# Reworking a three-helix minibinder against a bacterial beta-glucanase

The target is a beta-glucanase from Gammaproteobacteria, possibly a single domain of it. The binder is a 77-residue minibinder.

Target: MNKILTFFATALLAIGCSSTLSPQAPATQAPAVLDYGDHTSQTLTTNAWKALIAGNYEHAIKYTEKCAELYEDRARAMQASLKAKAHIDKVHDYWALNDVGTSYFIKGEALTKLGKKNEAVAAYKVVRDELFYAQAWDPKGWFWSPADAAYPKINALSGDF

Starting binder: QDYSGFTPEERYSLNMMESFLEAAEERPGLNPERVEAMRVLYEAALAAPDDPVARAVFMKAYRRVFVAYYKEFQKLQ

Backbone model:
Amino acid sequence: MNKILTFFATALLAIGCSSTLSPQAPATQAPAVLDYGDHTSQTLTTNAWKALIAGNYEHAIKYTEKCAELYEDRARAMQASLKAKAHIDKVHDYWALNDVGTSYFIKGEALTKLGKKNEAVAAYKVVRDELFYAQAWDPKGWFWSPADAAYPKINALSGDF
Amino acid sequence: QDYSGFTPEERYSLNMMESFLEAAEERPGLNPERVEAMRVLYEAALAAPDDPVARAVFMKAYRRVFVAYYKEFQKLQ
């Protein structure tokens, strides 16, 4: 059940940006240098979400790829240290696993929007199969599993397993 | 918020506290005294960026309050 993802995306669109994007070519052709901020995993995933919601899918992918470049080795070590999803009192200890897993999910979302189905499935499979203890925070007040959310996404794109 | 004096784990937790406090203030049915207690802990942690002992105390207290609140929050779903 993916209500958490839809809810998160809906909340970020409350400012009505979607209506201004439909009738005009996105200003995505601007040559602005992509700003990675303080390069923390939290900033990169936040910016990836914002880009995804704004329809800047290639920027969303760039943010997720930077997050993986900087933190994936740490995330994989955290994944390997776990035998189950971390309990709520310890979930914050696994910050790299959580943000890199979330980043692969966002990358799958952005690639889907770009019509790149095989690449989207590959991104979703990383979080589903390799970073499956990642837990993402919904600002409405709970953690959700990007791995669990990836199952129906993969099924929709690949025609079932 | 400028989290430059905090570890990556602390930054993650502080961002979640801010996000949670914003959502909790908009939800009817939550105990406002508990929401205020979390706000006080969040602000206390931000006030001590260069004191790792004080930060650890606040972050530990936050985790306990967050766990209790998370259980209550999930019952409202």
């Amino acid at each position: 059940m993916n209500k958490i993802l839809t809810f998160f995306a809906t909340a970020l669109l409350a400012i009505g940006c979607s209506s201004t994007l439909s009738p005009q070519a996105p200003a995505t052709q601007a040559p602005a240098v992509l700003d990675y901020g303080d390069h923390t995993s939290q900033t990169l995933t936040t910016n990836a979400w914002k880009a995804l919601i704004a329809g800047n899918y290639e920027h969303a992918i760039k943010y997720t790829e930077k997050c993986a470049e900087l933190y994936e080795d740490r995330a994989r070590a955290m994944q390997a240290s776990l035998k189950a999803k971390a309990h709520i009192d310890k979930v914050h200890d696994y910050w790299a696993l959580n943000d890199v897993g979330t980043s692969y999910f966002i990358k799958g979302e952005a690639l889907t929007k770009l019509g790149k189905k095989n690449e989207a499935v590959a991104a979703y499979k990383v979080v589903r199969d390799e970073l499956f203890y990642a837990q993402a925070w919904d600002p409405k007040g709970w953690f959700w599993s990007p791995a669990d959310a990836a199952y129906p996404k993969i099924n929709a794109l690949s025609g079932d397993f | 918020q400028d989290y430059s004096g905090f570890t990556p784990e602390e930054r993650y937790s502080l961002n979640m506290m801010e996000s949670f406090l914003e959502a909790a203030e908009e939800r009817p049915g939550l105990n406002p005294e508990r929401v205020e207690a979390m706000r006080v802990l969040y602000e206390a942690a931000l006030a001590a960026p260069d004191d790792p002992v004080a930060r650890a105390v606040f972050m530990k207290a936050y985790r306990r309050v967050f766990v209790a609140y998370y259980k209550e929050f999930q019952k409202l779903q």

Every pose and outcome below is a structure prediction model's reading of the interface, not a laboratory result.

The target's site combines helical residues (Q42, T43, Y71, V91 to D93, W95, N98, D99), strand residues (W137, G141 to F143) and loops around G37 to T40, I88, D89 and Q135 to K140. It is rich in aromatic rings, with acids at D38, D89, D93 and D99. The starting binder met it with helices 1 and 3. On helix 1, Y12 lay against the target's H92, W95, N98 and D99, while M16 and F20 reached W137. On helix 3, F66, Y70 and F73 covered I88 and the strand residues, and R63 paired with D93.

## S to Y at position 19, F to Y at position 20

Once these two helix 1 changes were adopted, the binder was predicted to hold the target more loosely. S19 had hydrogen-bonded to the target's W137 and touched P139; F20 had packed on W137. Neither new tyrosine could be placed with confidence. Two bulky rings may have been too much for this spot, but the pair can't be separated. The starting design stood.

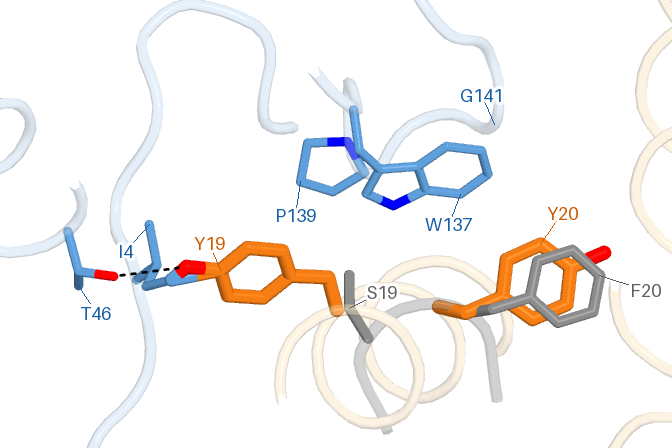
S to Y at position 19 and F to Y at position 20 (old gray, new orange), near the target's W137, P139 and G141 (blue). Dashes in these pictures mark polar contacts in a single prediction; some don't hold up in repeat predictions, and the text doesn't count them.

## F to N at position 20, F to M at position 66

By prediction, this variant underperformed the working design. F20 had covered the target's W137, and F66, on helix 3, had packed on I88, H92, W137 and F143. The model settled on no clear position for either replacement. Both changes gave up an aromatic ring facing an aromatic-rich surface, a plausible reason for the loss. Neither was kept.

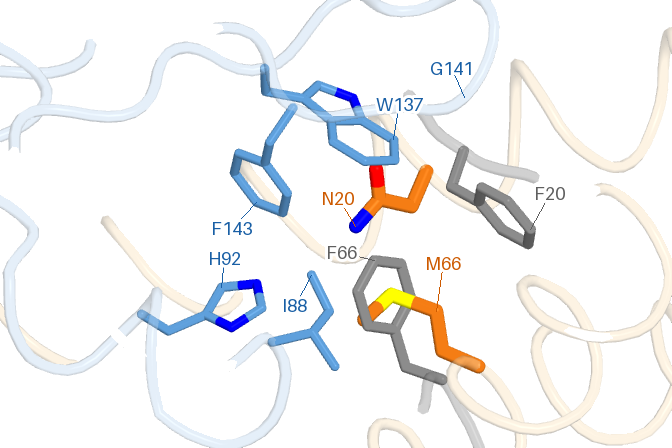
F to M at position 66 and F to N at position 20, laid onto the earlier pose, near the target's H92, W137 and F143.

## R to Y at position 11

With this single change, the complex was expected to form less readily. R11, on helix 1, had rested on the target's T40, with the acidic D38 nearby. The tyrosine had no reliable placement. It also removed a positive charge from an acidic neighborhood, which may have contributed. R11 stayed.

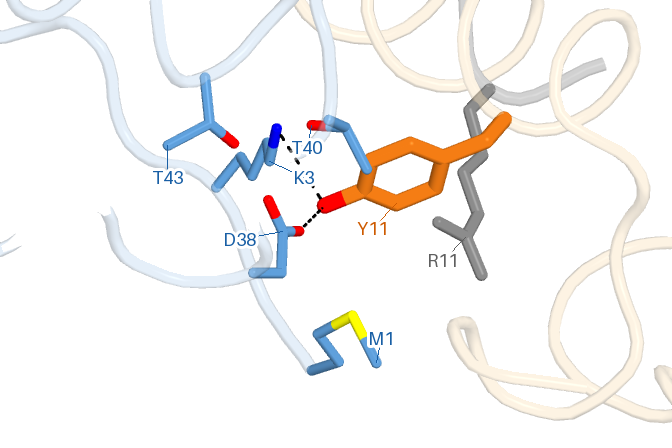
R to Y at position 11, near the target's D38, T40 and T43.

## M to V at position 16, F to E at position 20, R to K at position 64

This triple variant was probably a much better binder, according to the model. V16 still packed on the target's H92 but gave up W137. E20 kept F20's contact with W137 and added a hydrogen bond to H92. Position 64 had no steady target contact before or after. Elsewhere, Y70 gained W137 and R63 lost its salt bridge with D93. The new polar contact at H92 is an attractive explanation, though the three changes arrived together. All three were carried forward.

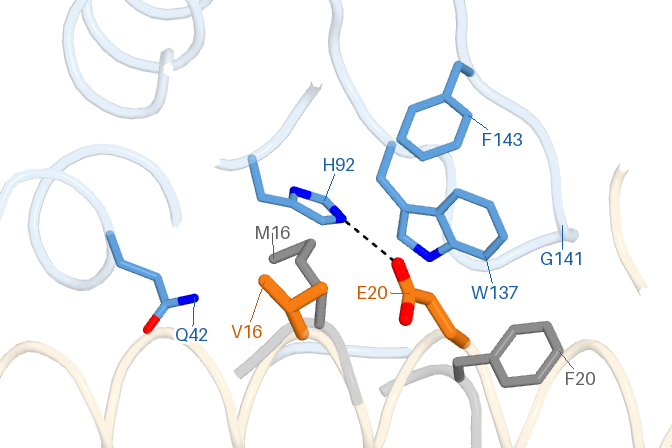
M to V at position 16 and F to E at position 20, near the target's H92, W137 and F143.

## E to K at position 9, F to M at position 73

Set against the working design, this variant's predicted binding was superior. E9 had begun the run beside the target's D93, like charge against like, and by now had no steady contact. K9 formed a salt bridge with D93 and packed on W95. On helix 3, F73 had only grazed G141 and W142, and M73 made no lasting contact. The charge reversal at position 9 fits the gain, but the pairing leaves that unproven. Both changes were kept.

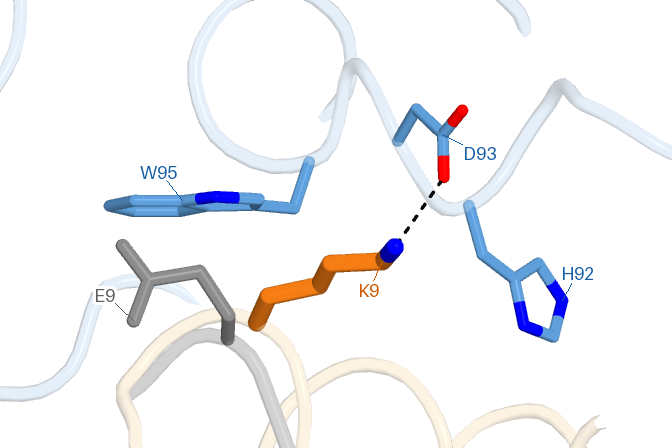
E to K at position 9, with the old binder laid onto the new pose, near the target's H92, D93 and W95.

## M to A at position 17

Once this change was adopted, the binder was predicted to grip the target more tightly. Yet residue 17 made only slight contact with the target's H92, before and after. The differences lay elsewhere on helix 1: P8 reached T40 and Y71, and R11 regained T40, while K9 no longer packed on D93 and S13 no longer packed on H92. These shifts don't clearly explain the gain. A17 joined the working design.

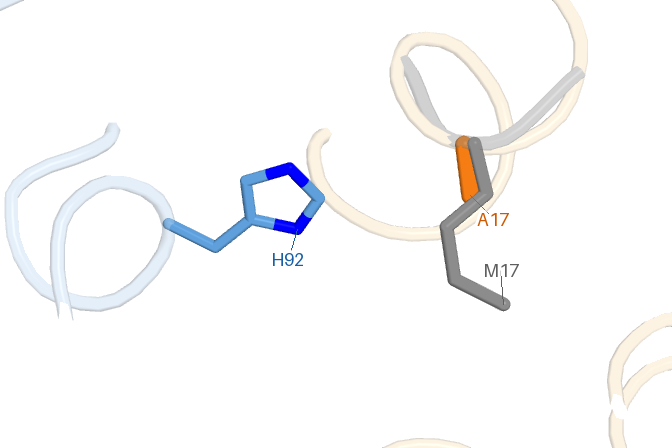
M to A at position 17, near the target's H92.

## E to V at position 20, F to Y at position 66, Y to F at position 70

This variant fell far short of the working design in the predictions. E20 had held the target's H92 by a hydrogen bond, F66 had packed on I88, W137 and F143, and Y70 had covered the same residues plus W142 while hydrogen-bonding to F143's backbone. None of the replacements could be placed confidently. Valine and phenylalanine cannot supply the side-chain hydrogen bonds lost at 20 and 70, a likely part of the problem. The working design was unchanged.

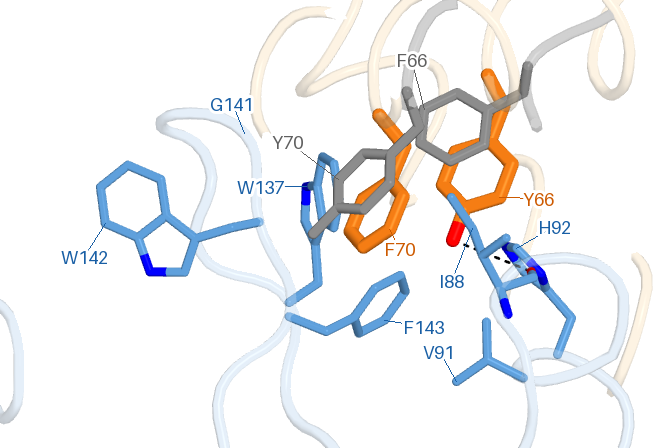
Y to F at position 70 and F to Y at position 66, near the target's I88, W137, W142 and F143.

## E to Q at position 20

With this lone change, the complex was expected to form far less readily. Q20 still packed on the target's W137 but lost the hydrogen bond to H92. S13 also lost its bond to H92, V16 its packing there, and R63 its bond to I88's backbone. Glutamine is about the same size as glutamate and still polar, so the missing negative charge probably matters. E20 was retained.

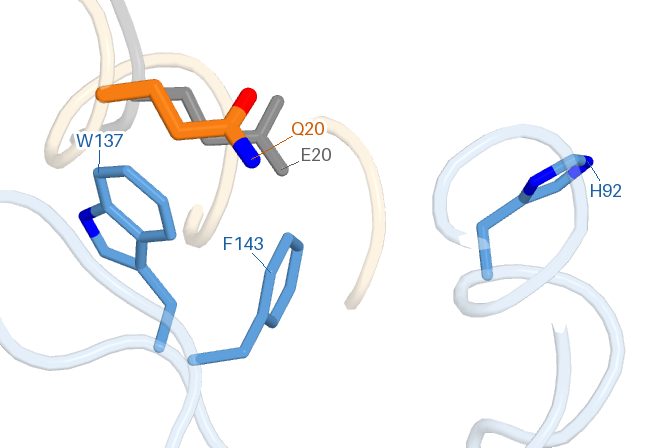
E to Q at position 20, near the target's H92, W137 and F143.

## K to G at position 9, V to Q at position 16, Y to F at position 70

The model judged this variant probably a much worse binder. K9 had bridged to the target's D93, V16 had packed on H92 and W137, and Y70 had covered the strand residues and I88. All three new residues lacked a dependable pose. Glycine has no side chain with which to answer D93, one likely cost among three changes that can't be untangled. None was adopted.

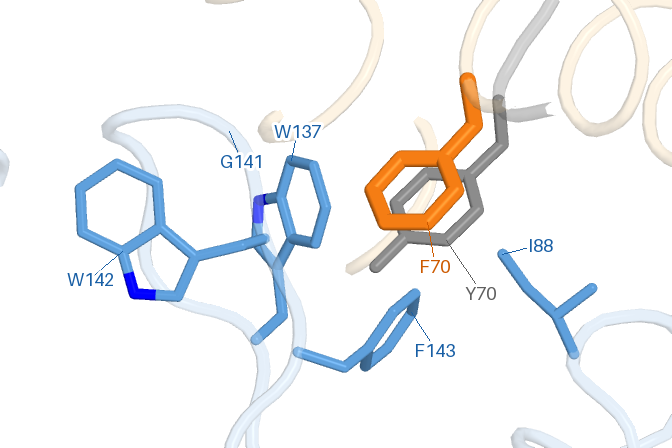
Y to F at position 70, near the target's I88, W137, W142 and F143.

## A to E at position 23, F to M at position 66

Set against the working design, this variant's predicted binding was far inferior. A23, near the end of helix 1, had lightly touched the target's W137, P139 and G141; F66 had packed on I88, W137 and F143. Neither new side chain was confidently positioned. A charged glutamate may suit that mostly nonpolar patch poorly, though the loss of F66's ring could equally be to blame. The working design held.

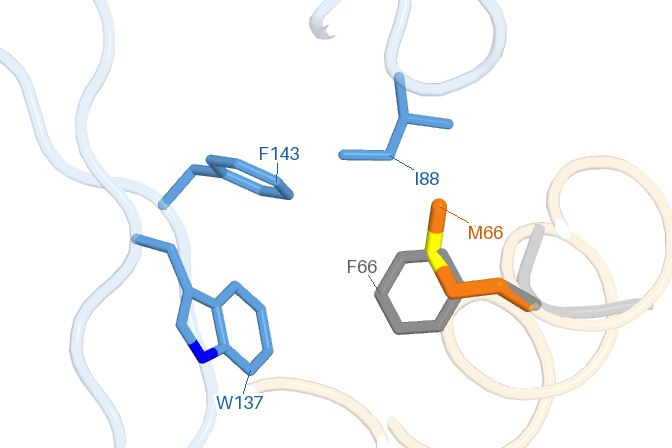
F to M at position 66, laid onto the earlier pose, near the target's I88, W137 and F143.

## R to T at position 11, Y to H at position 12, S to W at position 19

Once these changes were adopted, the binder was predicted to hold the target much more loosely. R11 had formed a salt bridge with the target's D38, Y12 had packed on five residues from Q42 to D99 and bonded to N98, and S19 had bonded to W137. No replacement had a trustworthy pose. Threonine cannot restore R11's charge pairing, but the share owed to each change is unknown. All three were dropped.

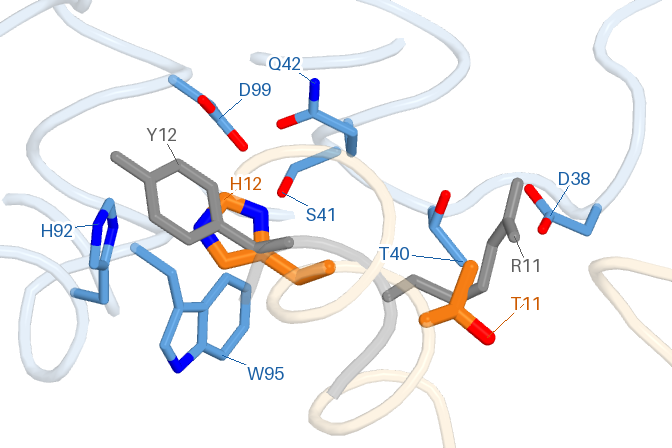
Y to H at position 12 and R to T at position 11, near the target's D38, T40, H92, W95 and D99.

## Q to N at position 1, R to Y at position 63

This variant underperformed the working design by a wide predicted margin. Q1 had only skimmed the target's G37 and D38, and N1 lost even that. R63, on helix 3, had bonded to H92 and to I88's backbone. Y63 bonded to the backbones of I88 and V91 and packed on D89 and H92, but lost the hydrogen bond to H92. The missing positive charge, close to acidic D89, may explain the drop. R63 remained.

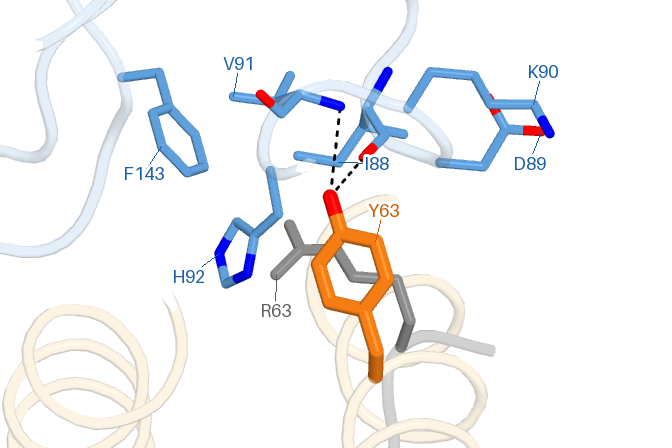
R to Y at position 63, near the target's I88, D89, V91 and H92.

## Q to M at position 1, R to M at position 11

With both changes, the complex was expected to form far less readily. M1 made no steady contact. M11 merely brushed the target's D38, where R11 had made a salt bridge, and no longer packed on T40. Uncharged methionine cannot replace that pairing, the likeliest reason here. R11 was kept again.

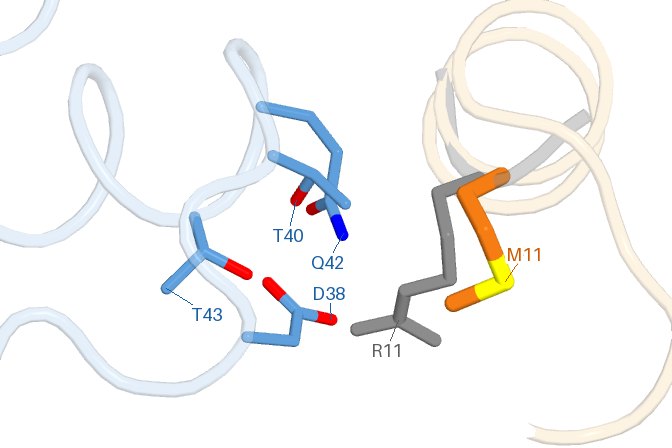
R to M at position 11, near the target's D38, T40 and Q42.

## D to H at position 2, Y to W at position 12

This was probably a much worse binder, by the model's estimate. D2 had slight contact with the target's D38, and H2 had none that lasted. W12 still packed on H92, W95, N98 and D99, but lost Q42 and exchanged its hydrogen bond to N98 for one to D99. Tryptophan is aromatic too, so a ring alone seems insufficient; its larger size may be a poor match. Y12 stayed.

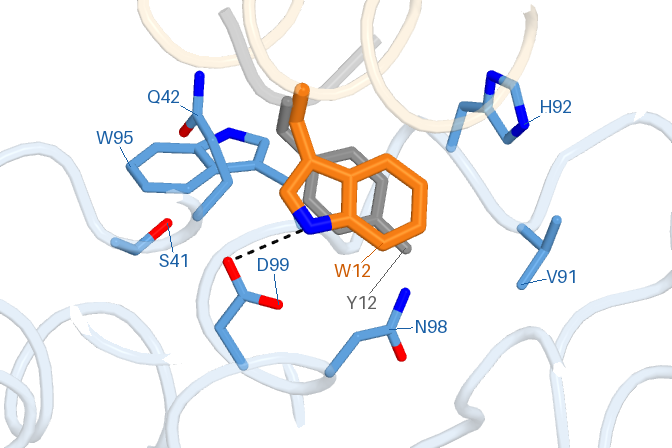
Y to W at position 12, near the target's Q42, H92, W95, N98 and D99.

## V to T at position 16, A to G at position 47

Set against the working design, this variant's predicted binding was indistinguishable. T16 kept V16's packing on the target's H92 and W137 and added a hydrogen bond to Q42. Position 47, on helix 2, made no steady contact either way. P8 lost T40 and Y71, so those contacts may be dispensable. Threonine and valine are similar in size, consistent with the even result. With no gain, neither change was taken up.

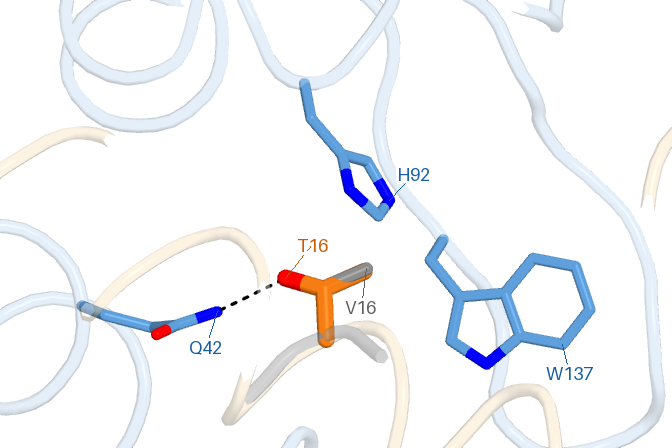
V to T at position 16, near the target's Q42, H92 and W137.

## P to I at position 8, F to V at position 66

Once adopted, these changes were predicted to loosen binding greatly. P8, early in helix 1, had packed on the target's T40, Y71 and W95, and F66 on I88, W137 and F143. Both replacements lacked a confident pose. Valine is smaller than phenylalanine and has no ring, a probable weakness at 66, though position 8 may share the blame. Neither was retained.

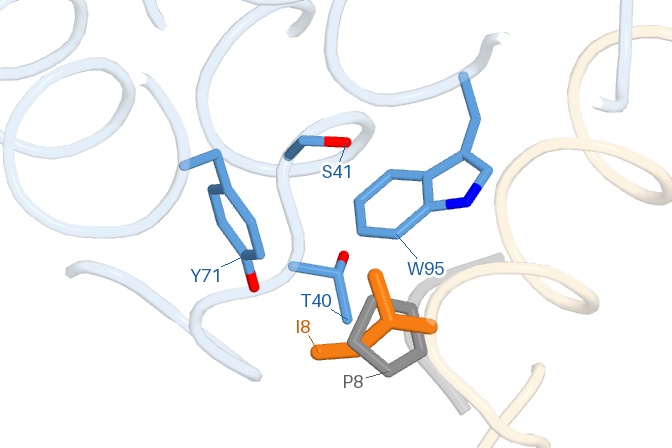
P to I at position 8, laid onto the earlier pose, near the target's T40, Y71 and W95.

## S to M at position 19, E to F at position 20

The predictions placed this variant far below the working design. Both new side chains packed on the target's W137, but S19's hydrogen bond to W137 and E20's to H92 disappeared, and the whole pose shifted. Extra greasy contact apparently did not repay the lost polar ones. S19 and E20 stayed.

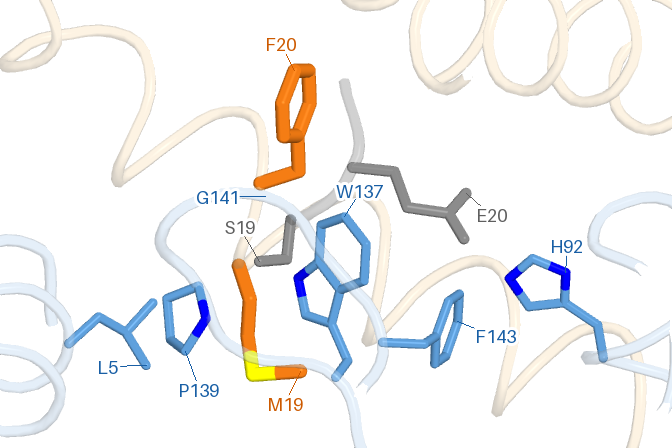
E to F at position 20 and S to M at position 19, near the target's H92, W137, P139 and F143.

## D to P at position 2, Y to F at position 3, R to E at position 63

With these changes, the complex was expected to form far less readily. Residues 2 and 3 lost their faint touches on the target's D38 and H39. E63 still bonded to H92 but not to I88's backbone, and S13 lost its bond to H92. Placing a negative charge near D89 was probably unfavorable. The working design stood.

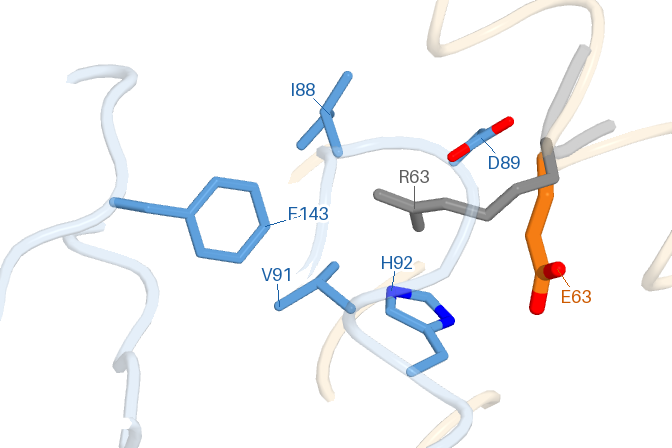
R to E at position 63, near the target's I88, D89 and H92.

## N to I at position 15

This single change probably made a worse binder, in the model's view. I15 packed on the target's Q42 just as N15 had, and R11 gained a hydrogen bond to T40, so the contacts offer no plain explanation. A greasy side chain beside polar Q42 may simply be a poorer match. N15 was kept.

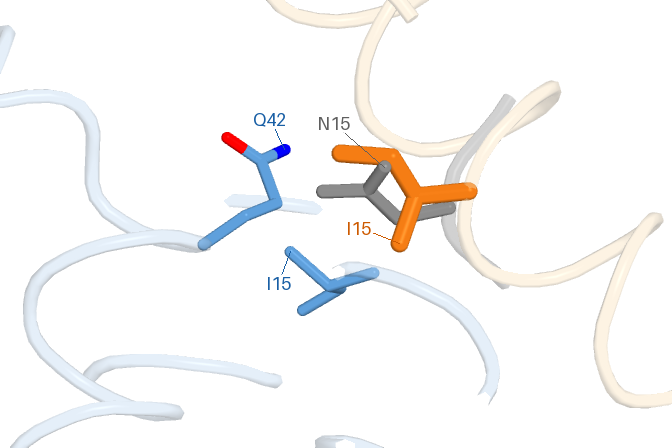
N to I at position 15, near the target's Q42.

## The final design

The best design was therefore the one reached with A17, carrying V16, E20, K64, K9, M73 and A17. It was predicted to be far better than the start.

Final binder: QDYSGFTPKERYSLNVAESELEAAEERPGLNPERVEAMRVLYEAALAAPDDPVARAVFMKAYRKVFVAYYKEMQKLQ

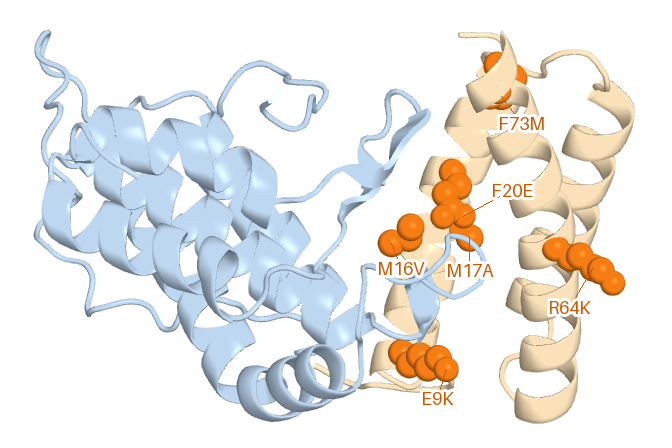
The whole final complex, with the target pale blue, the binder pale orange and the side chains that differ from the start as orange spheres.

## What this target wants from a binder

The clearest lesson is at position 20. The predictions favor a glutamate there, bonded to the target's H92 and resting on W137; neutral glutamine, tested alone, was much worse.

Positive charge is favored opposite the target's acids: R11 at D38, K9 at D93 and R63 near D89. Tyrosine alone at 11 was worse, but the evidence at 9 and 63 comes from combined changes.

Aromatic residues appear to suit Y12, F66 and Y70, with Y70's hydroxyl probably useful at F143's backbone. Every replacement there did worse, always in company. S19 seems best left small and polar, with the same caution. Position 16 tolerates valine or threonine, position 17 favors alanine over methionine, and position 15 favors asparagine over isoleucine.

What the predictions advise against is trading charged or hydrogen-bonding side chains for greasy ones, even where packing survives, and crowding the helix 1 face near W137 with bulk.